# Side-chain changes in a minibinder against SixA

A histidine flanked by arginines marked the site addressed on SixA, a bacterial phosphohistidine phosphatase. Every structure described here, and every gain, loss or lack of effect, was estimated by computation rather than measured.

Target sequence: MELYLVQHGEAKRKTEDPQRPLTGRGRDEVQRVAAFAARTGLKVSQVRHSGKRRAEETASILAEHLSPSEGVLAVPGLDPMDDVRPIAQALQKETAPLMLVGHLPFMDRLAGLLVTSNQDCSVVRFRMGGIVCLEGEGDDWAIRWVLTPELVA

Starting minibinder, 73 residues: MSAREAVREFFEILGEYYDDVEVEDVEAEVERYDESELEEVREVYYRGKDRGPRKAARQLLKIFRRLREARRR

Here is the predicted structure of the unmutated complex.
């Protein structure tokens, strides 16, 4: 199974805008990464996100380029400080390529849990607007690649 | 300084590495625990501020995760 973990693009600070939408730079970076991913033939069946505005906007841009057959869905359990274990357990039932758009530290801990069985083991540096591709099944996961805005600028 | 004060200062630094971790969320978490429960946090703060704030940030979040799990029982 292919799993794509995304930290939302750069977002406004809460003091600037309480809804924390993406900044212009954040949108541009996500658009460039999404366009590159689409040109490489990246396929996902669904894009799921936390429901926070910055994650939703990031997911929408990605979906515009990747055209997931099952669309974009807000789901519970992807907030920054949520327990990663329910999501990791649910992934055992997934067989189609899936993209999750959310936050740190959640994504960092999920990747660590999948790859090393230890959510406190940091295995990859996330970048706002970047994509981390994991591949695996059961308790056998590895990072295949990381795509960041800098690599496609 | 107290463990609570150390945690507040450390989370102010964390914004550079985890822009989704807000002071209000940290304040709520810190207020749920007494000084003795947060003592490990203070040790991580003093050790981590000189050796690498990113690694110290991860250890701090690990401590809070363990404390929250203990209270869910």
């Amino acid at each position: 199974m292919e799993l794509y973990l995304v930290q939302h693009g750069e977002a406004k600070r809460k003091t600037e805008d309480p809804q924390r939408p993406l900044t212009g730079r954040g949108r541009d970076e996500v658009q460039r990464v999404a366009a590159f991913a689409a040109r490489t033939g990246l396929k996902v069946s669904q894009v799921r996100h936390s429901g926070k505005r910055r994650a939703e906007e990031t997911a929408s841009i990605l979906a515009e380029h990747l055209s997931p057959s099952e669309g974009v869905l807000a789901v519970p359990g992807l907030d920054p400080m949520d327990d990663v274990r329910p999501i990791a357990q649910a992934l055992q039932k997934e067989t189609a390529p899936l993209m999750l758009v959310g936050h740190l530290p959640f994504m960092d801990r999920l990747a660590g849990l999948l790859v090393t069985s230890n959510q406190d083991c940091s295995v990859v540096r996330f970048r706002m607007g970047g994509i981390v591709c994991l591949e695996g099944e059961g308790d056998d996961w590895a990072i295949r690649w990381v795509l960041t805005p800098e690599l496609v600028a | 300084m107290s463990a609570r004060e150390a945690v507040r200062e450390f989370f102010e630094i964390l914004g550079e590495y985890y822009d989704d971790v807000e002071v209000e969320d940290v304040e709520a978490e810190v207020e749920r625990y007494d000084e003795s429960e947060l003592e490990e946090v203070r040790e991580v703060y003093y050790r981590g501020k000189d050796r690498g704030p990113r690694k110290a940030a991860r250890q701090l979040l690990k401590i809070f995760r363990r404390l929250r799990e203990a209270r869910r029982r």

That histidine, the target's His8, formed a pocket with His103, Arg20 and Arg54 that received Asp20 from a binder loop. The binder's Tyr18 lay against target Leu104 and Pro105, and its fourth helix ran across the adjoining surface. Each variant was made from the best design so far, called the working design, and compared with it.

## E22R, L61A and E69K

The variant carrying E22R, L61A and E69K scored far below the starting design and could not be placed reliably. In binder helix 4, Leu61 had rested on target Met81 and Pro105, while Glu69 had paired with target Arg85. Lost hydrophobic packing or charge repulsion may have contributed, as may the reversal at loop residue 22, near target Lys14 and Arg20.

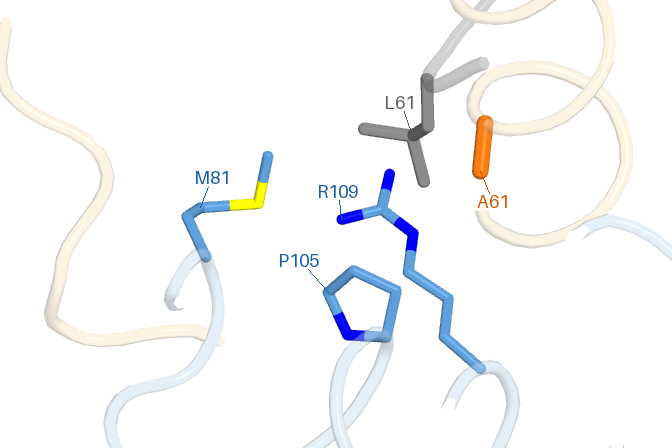
L61A beside target Met81, Pro105 and Arg109, with the old side chain gray, the new one orange and target residues blue. Throughout, dashed lines are the polar contacts of just the one model drawn; a bond that most other predictions lack is treated as absent in the text.

## D19P, V41L and R72E

Together, D19P, V41L and R72E scored above the starting design and were carried forward. Loop residue 19 gave up its salt bridge and backbone hydrogen bond to target Arg20, while binder Val21 gained contact with target Met81. Proline may have stiffened the loop usefully, although the other changes, both outside the interface, could also have helped.

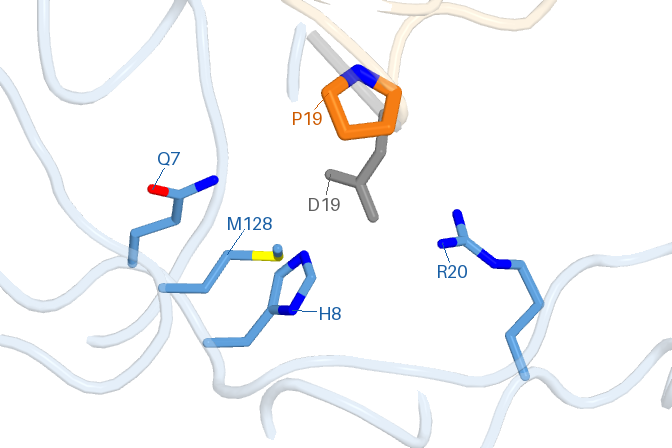
D19P with target Gln7, His8, Arg20 and Met128.

## R42E, K55R and R65S

With R42E, K55R and R65S, the variant scored level with the working design and was not kept. Of these binder positions, only Arg65 in helix 4 had touched the target, pairing with its Asp120 but lying near its Arg109. Serine removed both an attraction and a repulsion, which perhaps cancelled.

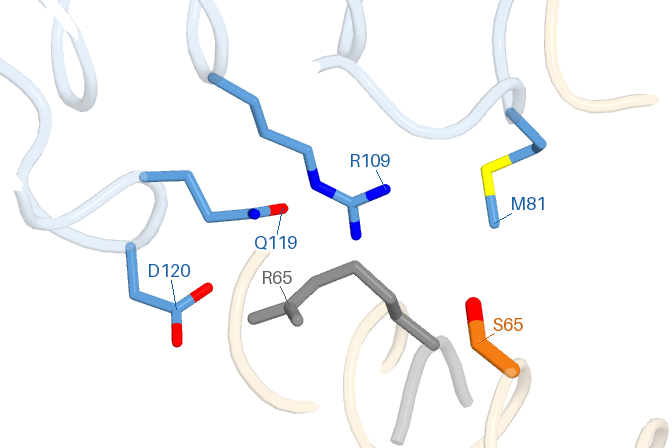
R65S with target Met81, Arg109, Gln119 and Asp120.

## Y18R, D20Y and K62V

Combining Y18R, D20Y and K62V gave a score far below the working design, with no dependable binding geometry. Binder Asp20 had hydrogen-bonded to both pocket histidines and paired with both arginines, a role ill suited to bulky, neutral tyrosine. The variant also replaced the binder's Tyr18 ring and its Lys62, which had met target Asp120, so the cause was not isolated.

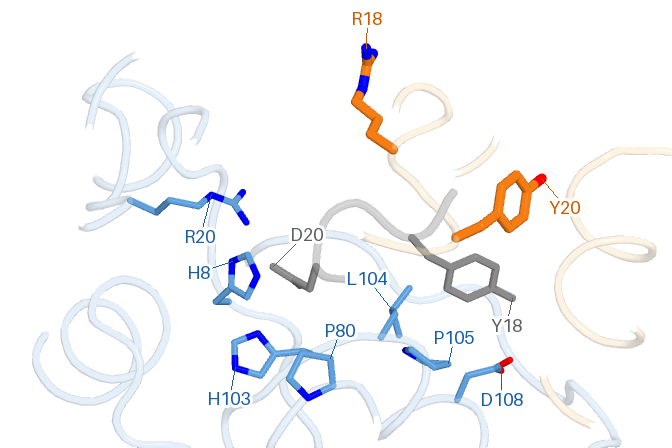
D20Y and Y18R laid onto the earlier pose, with target residues including His8, Arg20, His103 and Leu104.

## Y18T and R68K

The pair Y18T and R68K scored far below the working design, and no convincing complex emerged. Binder Arg68 had only grazed target Met81, and lysine kept its charge. The likelier cause was therefore threonine, probably too small to cover target Leu104 and Pro105 as the aromatic ring had.

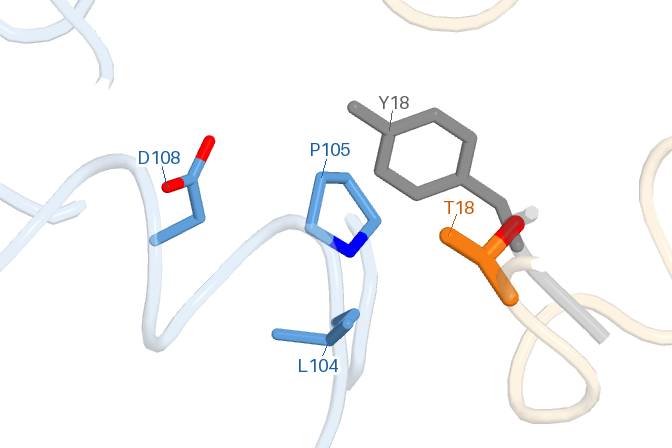
Y18T with target Leu104, Pro105 and Asp108.

## A3R and E22T

A3R with E22T scored far above the working design and replaced it. Loop residue 22 lost a salt bridge to target Lys14, and residue 3 in helix 1 stayed clear of the target. Binder Asp25 took over from Val21 against target Met81, and binder Arg66 gained a salt bridge to target Asp120. This rearrangement may explain the gain, which could not be assigned to either change.

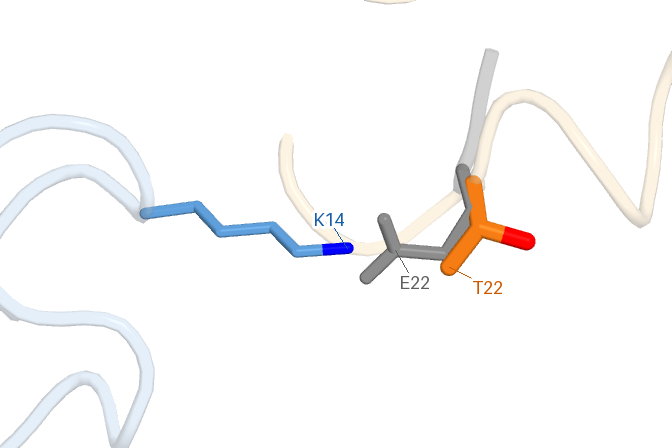
E22T with target Lys14.

## D25M, D34N and R58K

The variant with D25M, D34N and R58K scored far below the new working design. In helix 2, methionine only brushed target Met81, against which aspartate had packed. Binder Lys58 formed a hydrogen bond to target Ser122, and loop residue 34 made no contact, leaving D25M a plausible but unproven cause.

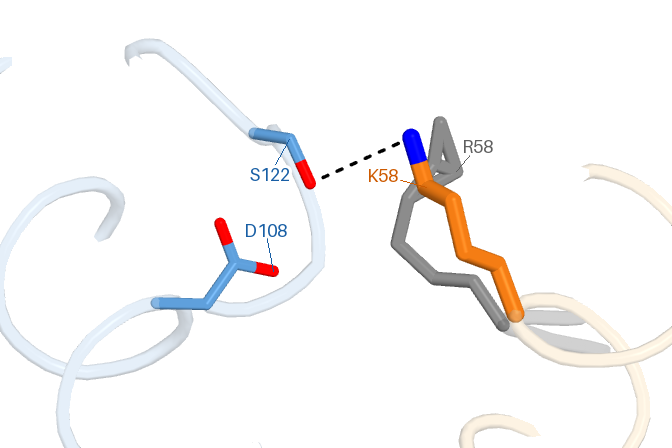
R58K with target Asp108 and Ser122.

## E9L and Q59L

Introducing E9L and Q59L put the score below the working design. Neither position, in helices 1 and 4 respectively, touched the target. Binder Arg54 and Arg58 gained hydrogen bonds while Arg65 lost its bond to target Gln119, a mixed exchange that did not explain the decline.

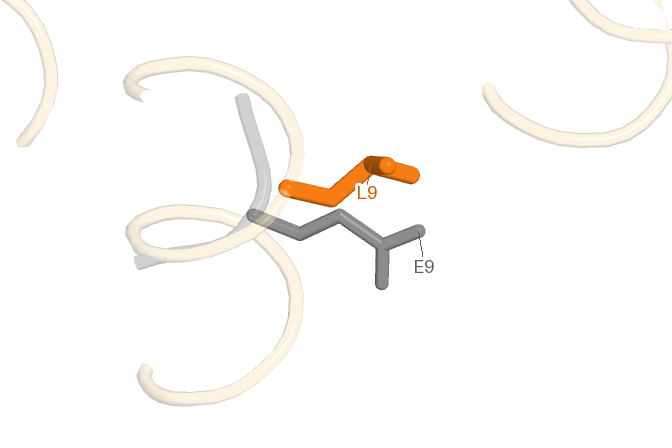
E9L, with the old binder laid onto the new pose and no target residue near enough to draw.

## D25M and R71N

D25M paired with R71N scored far below the working design and yielded no trustworthy placement. Binder Arg71 in helix 4 had made no lasting contact, whereas Asp25 had lain against target Met81. This again suggested that methionine was a poor substitute for the short, charged aspartate.

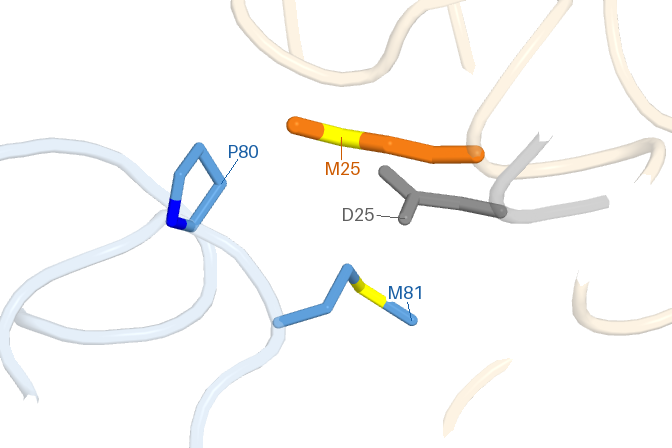
D25M with target Pro80 and Met81.

## E39R, K49R and R58K

The changes E39R, K49R and R58K left the score about level, and the working design stood. Both helix 3 positions lay outside the interface. In helix 4, Lys58 hydrogen-bonded to the target's Ser122 and Asp120 backbone, so lysine appeared acceptable in this setting, though the added bonds brought no net gain.

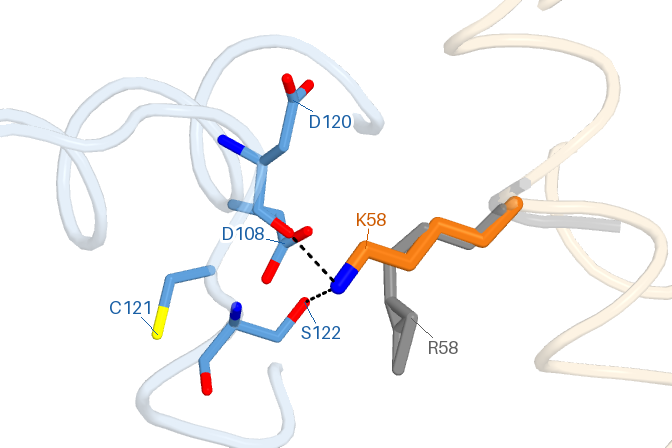
R58K with target Asp108, Asp120, Cys121 and Ser122.

## A6I and E9L

A6I and E9L together scored on a par with the working design and were not retained. Neither helix 1 position reached the target. Elsewhere, gains such as a salt bridge from binder Arg58 to target Asp108 may have balanced losses such as binder Arg65's hydrogen bond to target Gln119.

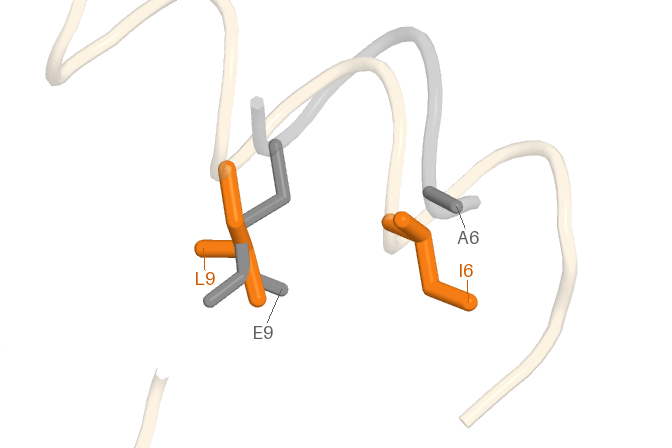
A6I and E9L, with the old binder laid onto the new pose and no target residue nearby.

## V23P, D25M and E40I

The combination of V23P, D25M and E40I scored far below the working design. Here binder Met25 did lie against target Pro80 and Met81, so lost packing could not explain every D25M result. Binder Arg65 and Arg66 lost polar links to target Gln119 and Asp120. The other changed positions made no contact, although proline could have disturbed helix 2.

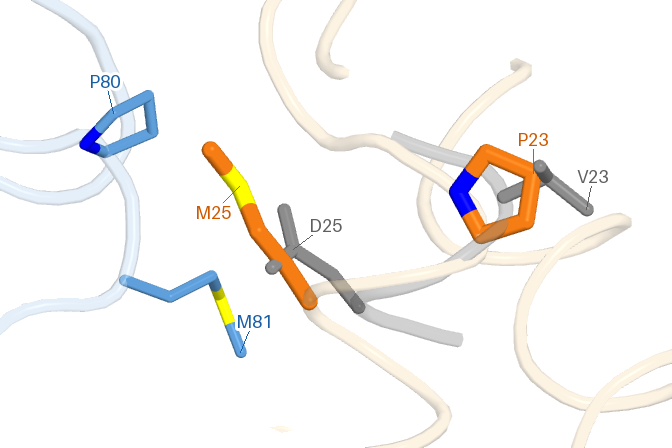
D25M and V23P with target Pro80 and Met81.

## F11Y and D50L

With F11Y and D50L, the score fell far below the working design. Neither position, in helices 1 and 3, contacted the target, yet the binder shifted and its Arg65 lost the hydrogen bond to target Gln119. An indirect effect through the binder's own fold was one possible reason.

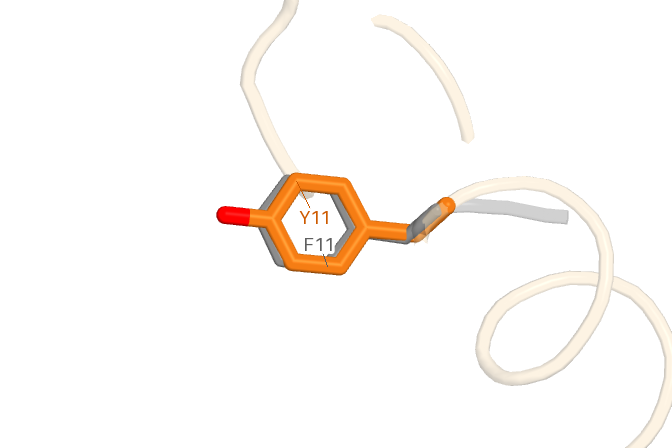
F11Y, with no target residue close enough to show.

## D20L, D25T and R65A

A variant bearing D20L, D25T and R65A scored far below the working design. The binder sat differently, with Leu20 and Thr25 off the target and Ala65 scarcely reaching it. Leucine offered neither charge nor side-chain hydrogen bonds to the histidine pocket, which probably contributed.

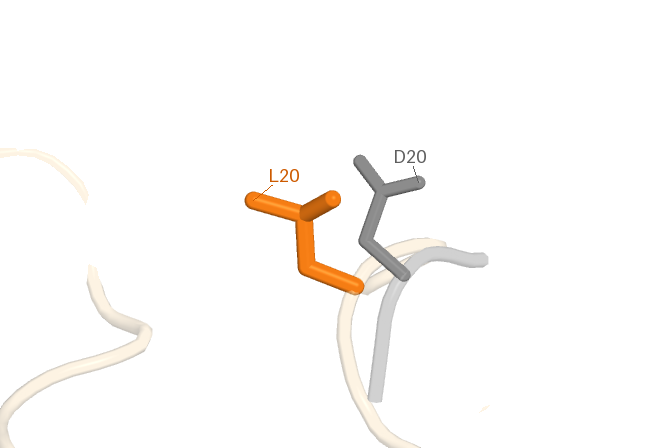
D20L, with the old binder laid onto the new pose and no target residue in range.

## R54H, L61F and K62W

R54H, L61F and K62W jointly scored far below the working design, leaving the binder's position uncertain. These helix 4 residues had met the target at Arg125, at Met81 and Pro105, and at Asp120, respectively. Rigid rings may have fitted poorly where more flexible side chains had lain.

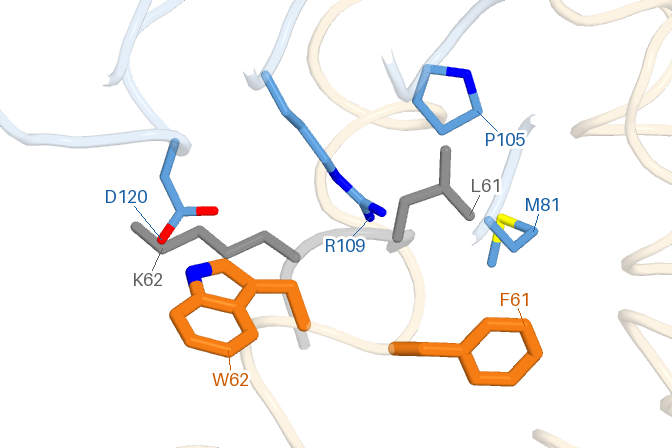
K62W and L61F laid onto the earlier pose, with target Met81, Pro105, Arg109 and Asp120.

## A6I and R58K

Pairing A6I with R58K produced a score far below the working design. The binder shifted, its residue 58 left target Ser122, and its Arg66 lost the salt bridge to target Asp120; binder Ile6 made no contact. Each change had appeared in a level-scoring variant, so their effects seemed to depend on context.

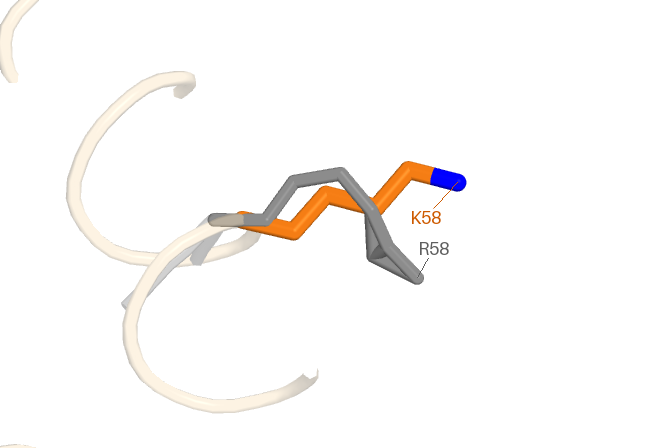
R58K, with the old binder laid onto the new pose and no target residue near enough to draw.

## D25P and R58A

The variant with D25P and R58A scored far below the working design and gave no credible complex. Proline may have distorted helix 2 where it met target Met81, while alanine removed the long side chain that had reached target Ser122.

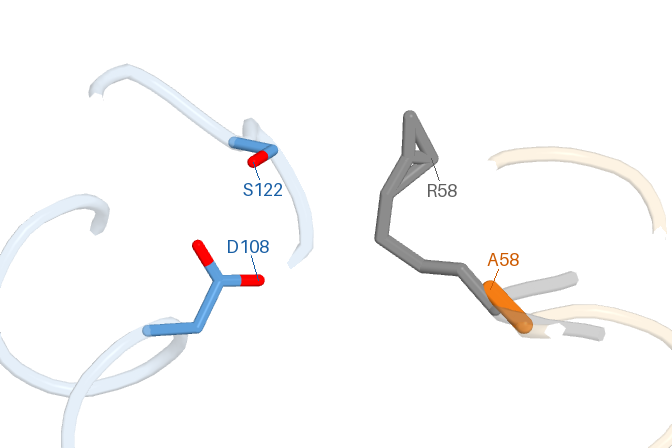
R58A with target Asp108 and Ser122.

## D34N and K55R

D34N with K55R scored below the working design. Neither the loop position nor the helix 4 position touched the target steadily, before or after, so the contacts offered no explanation.

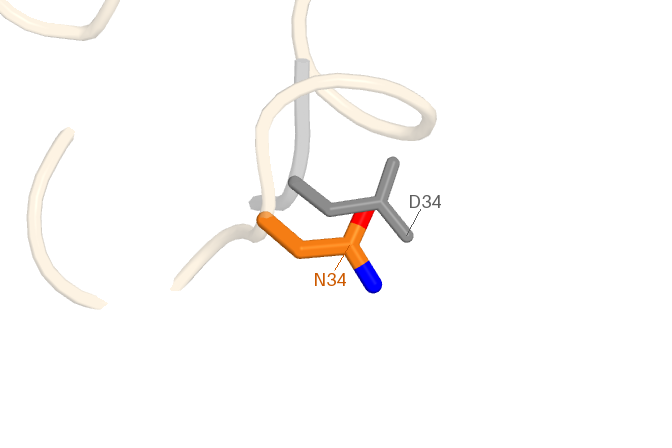
D34N, with no target residue close enough to show.

## The resulting design and the preferences of SixA

The best design overall carried A3R, D19P, E22T, V41L and R72E. It scored far above the start, and its interface was predicted with confidence.

Final sequence: MSRREAVREFFEILGEYYPDVTVEDVEAEVERYDESELEELREVYYRGKDRGPRKAARQLLKIFRRLREARER

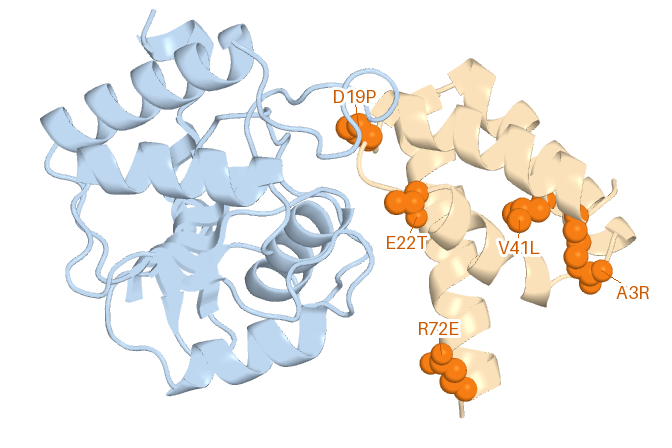
The whole final complex, with the target pale blue, the binder pale orange and side chains differing from the start as orange spheres.

The predictions favored a binder loop with a small acid, Asp20, in the histidine and arginine pocket, and an aromatic Tyr18 over target Leu104 and Pro105. Around target Met81, they favored the binder's short Asp25 and aliphatic Leu61. Every variant altering one of these positions scored far below its working design, though always with other changes present.

Along helix 4, the favored design presented long basic side chains at 58, 62, 65 and 66 to the target loop spanning Gln119 to Ser122, and an acid at 69 to target Arg85; serine appeared tolerable at 65. The predictions argued against bulky or nonpolar replacements at binder positions 20 and 25, loss of the ring at 18, and much smaller or aromatic side chains at 61. They also favored caution outside the interface, where changes could still displace the modelled binder.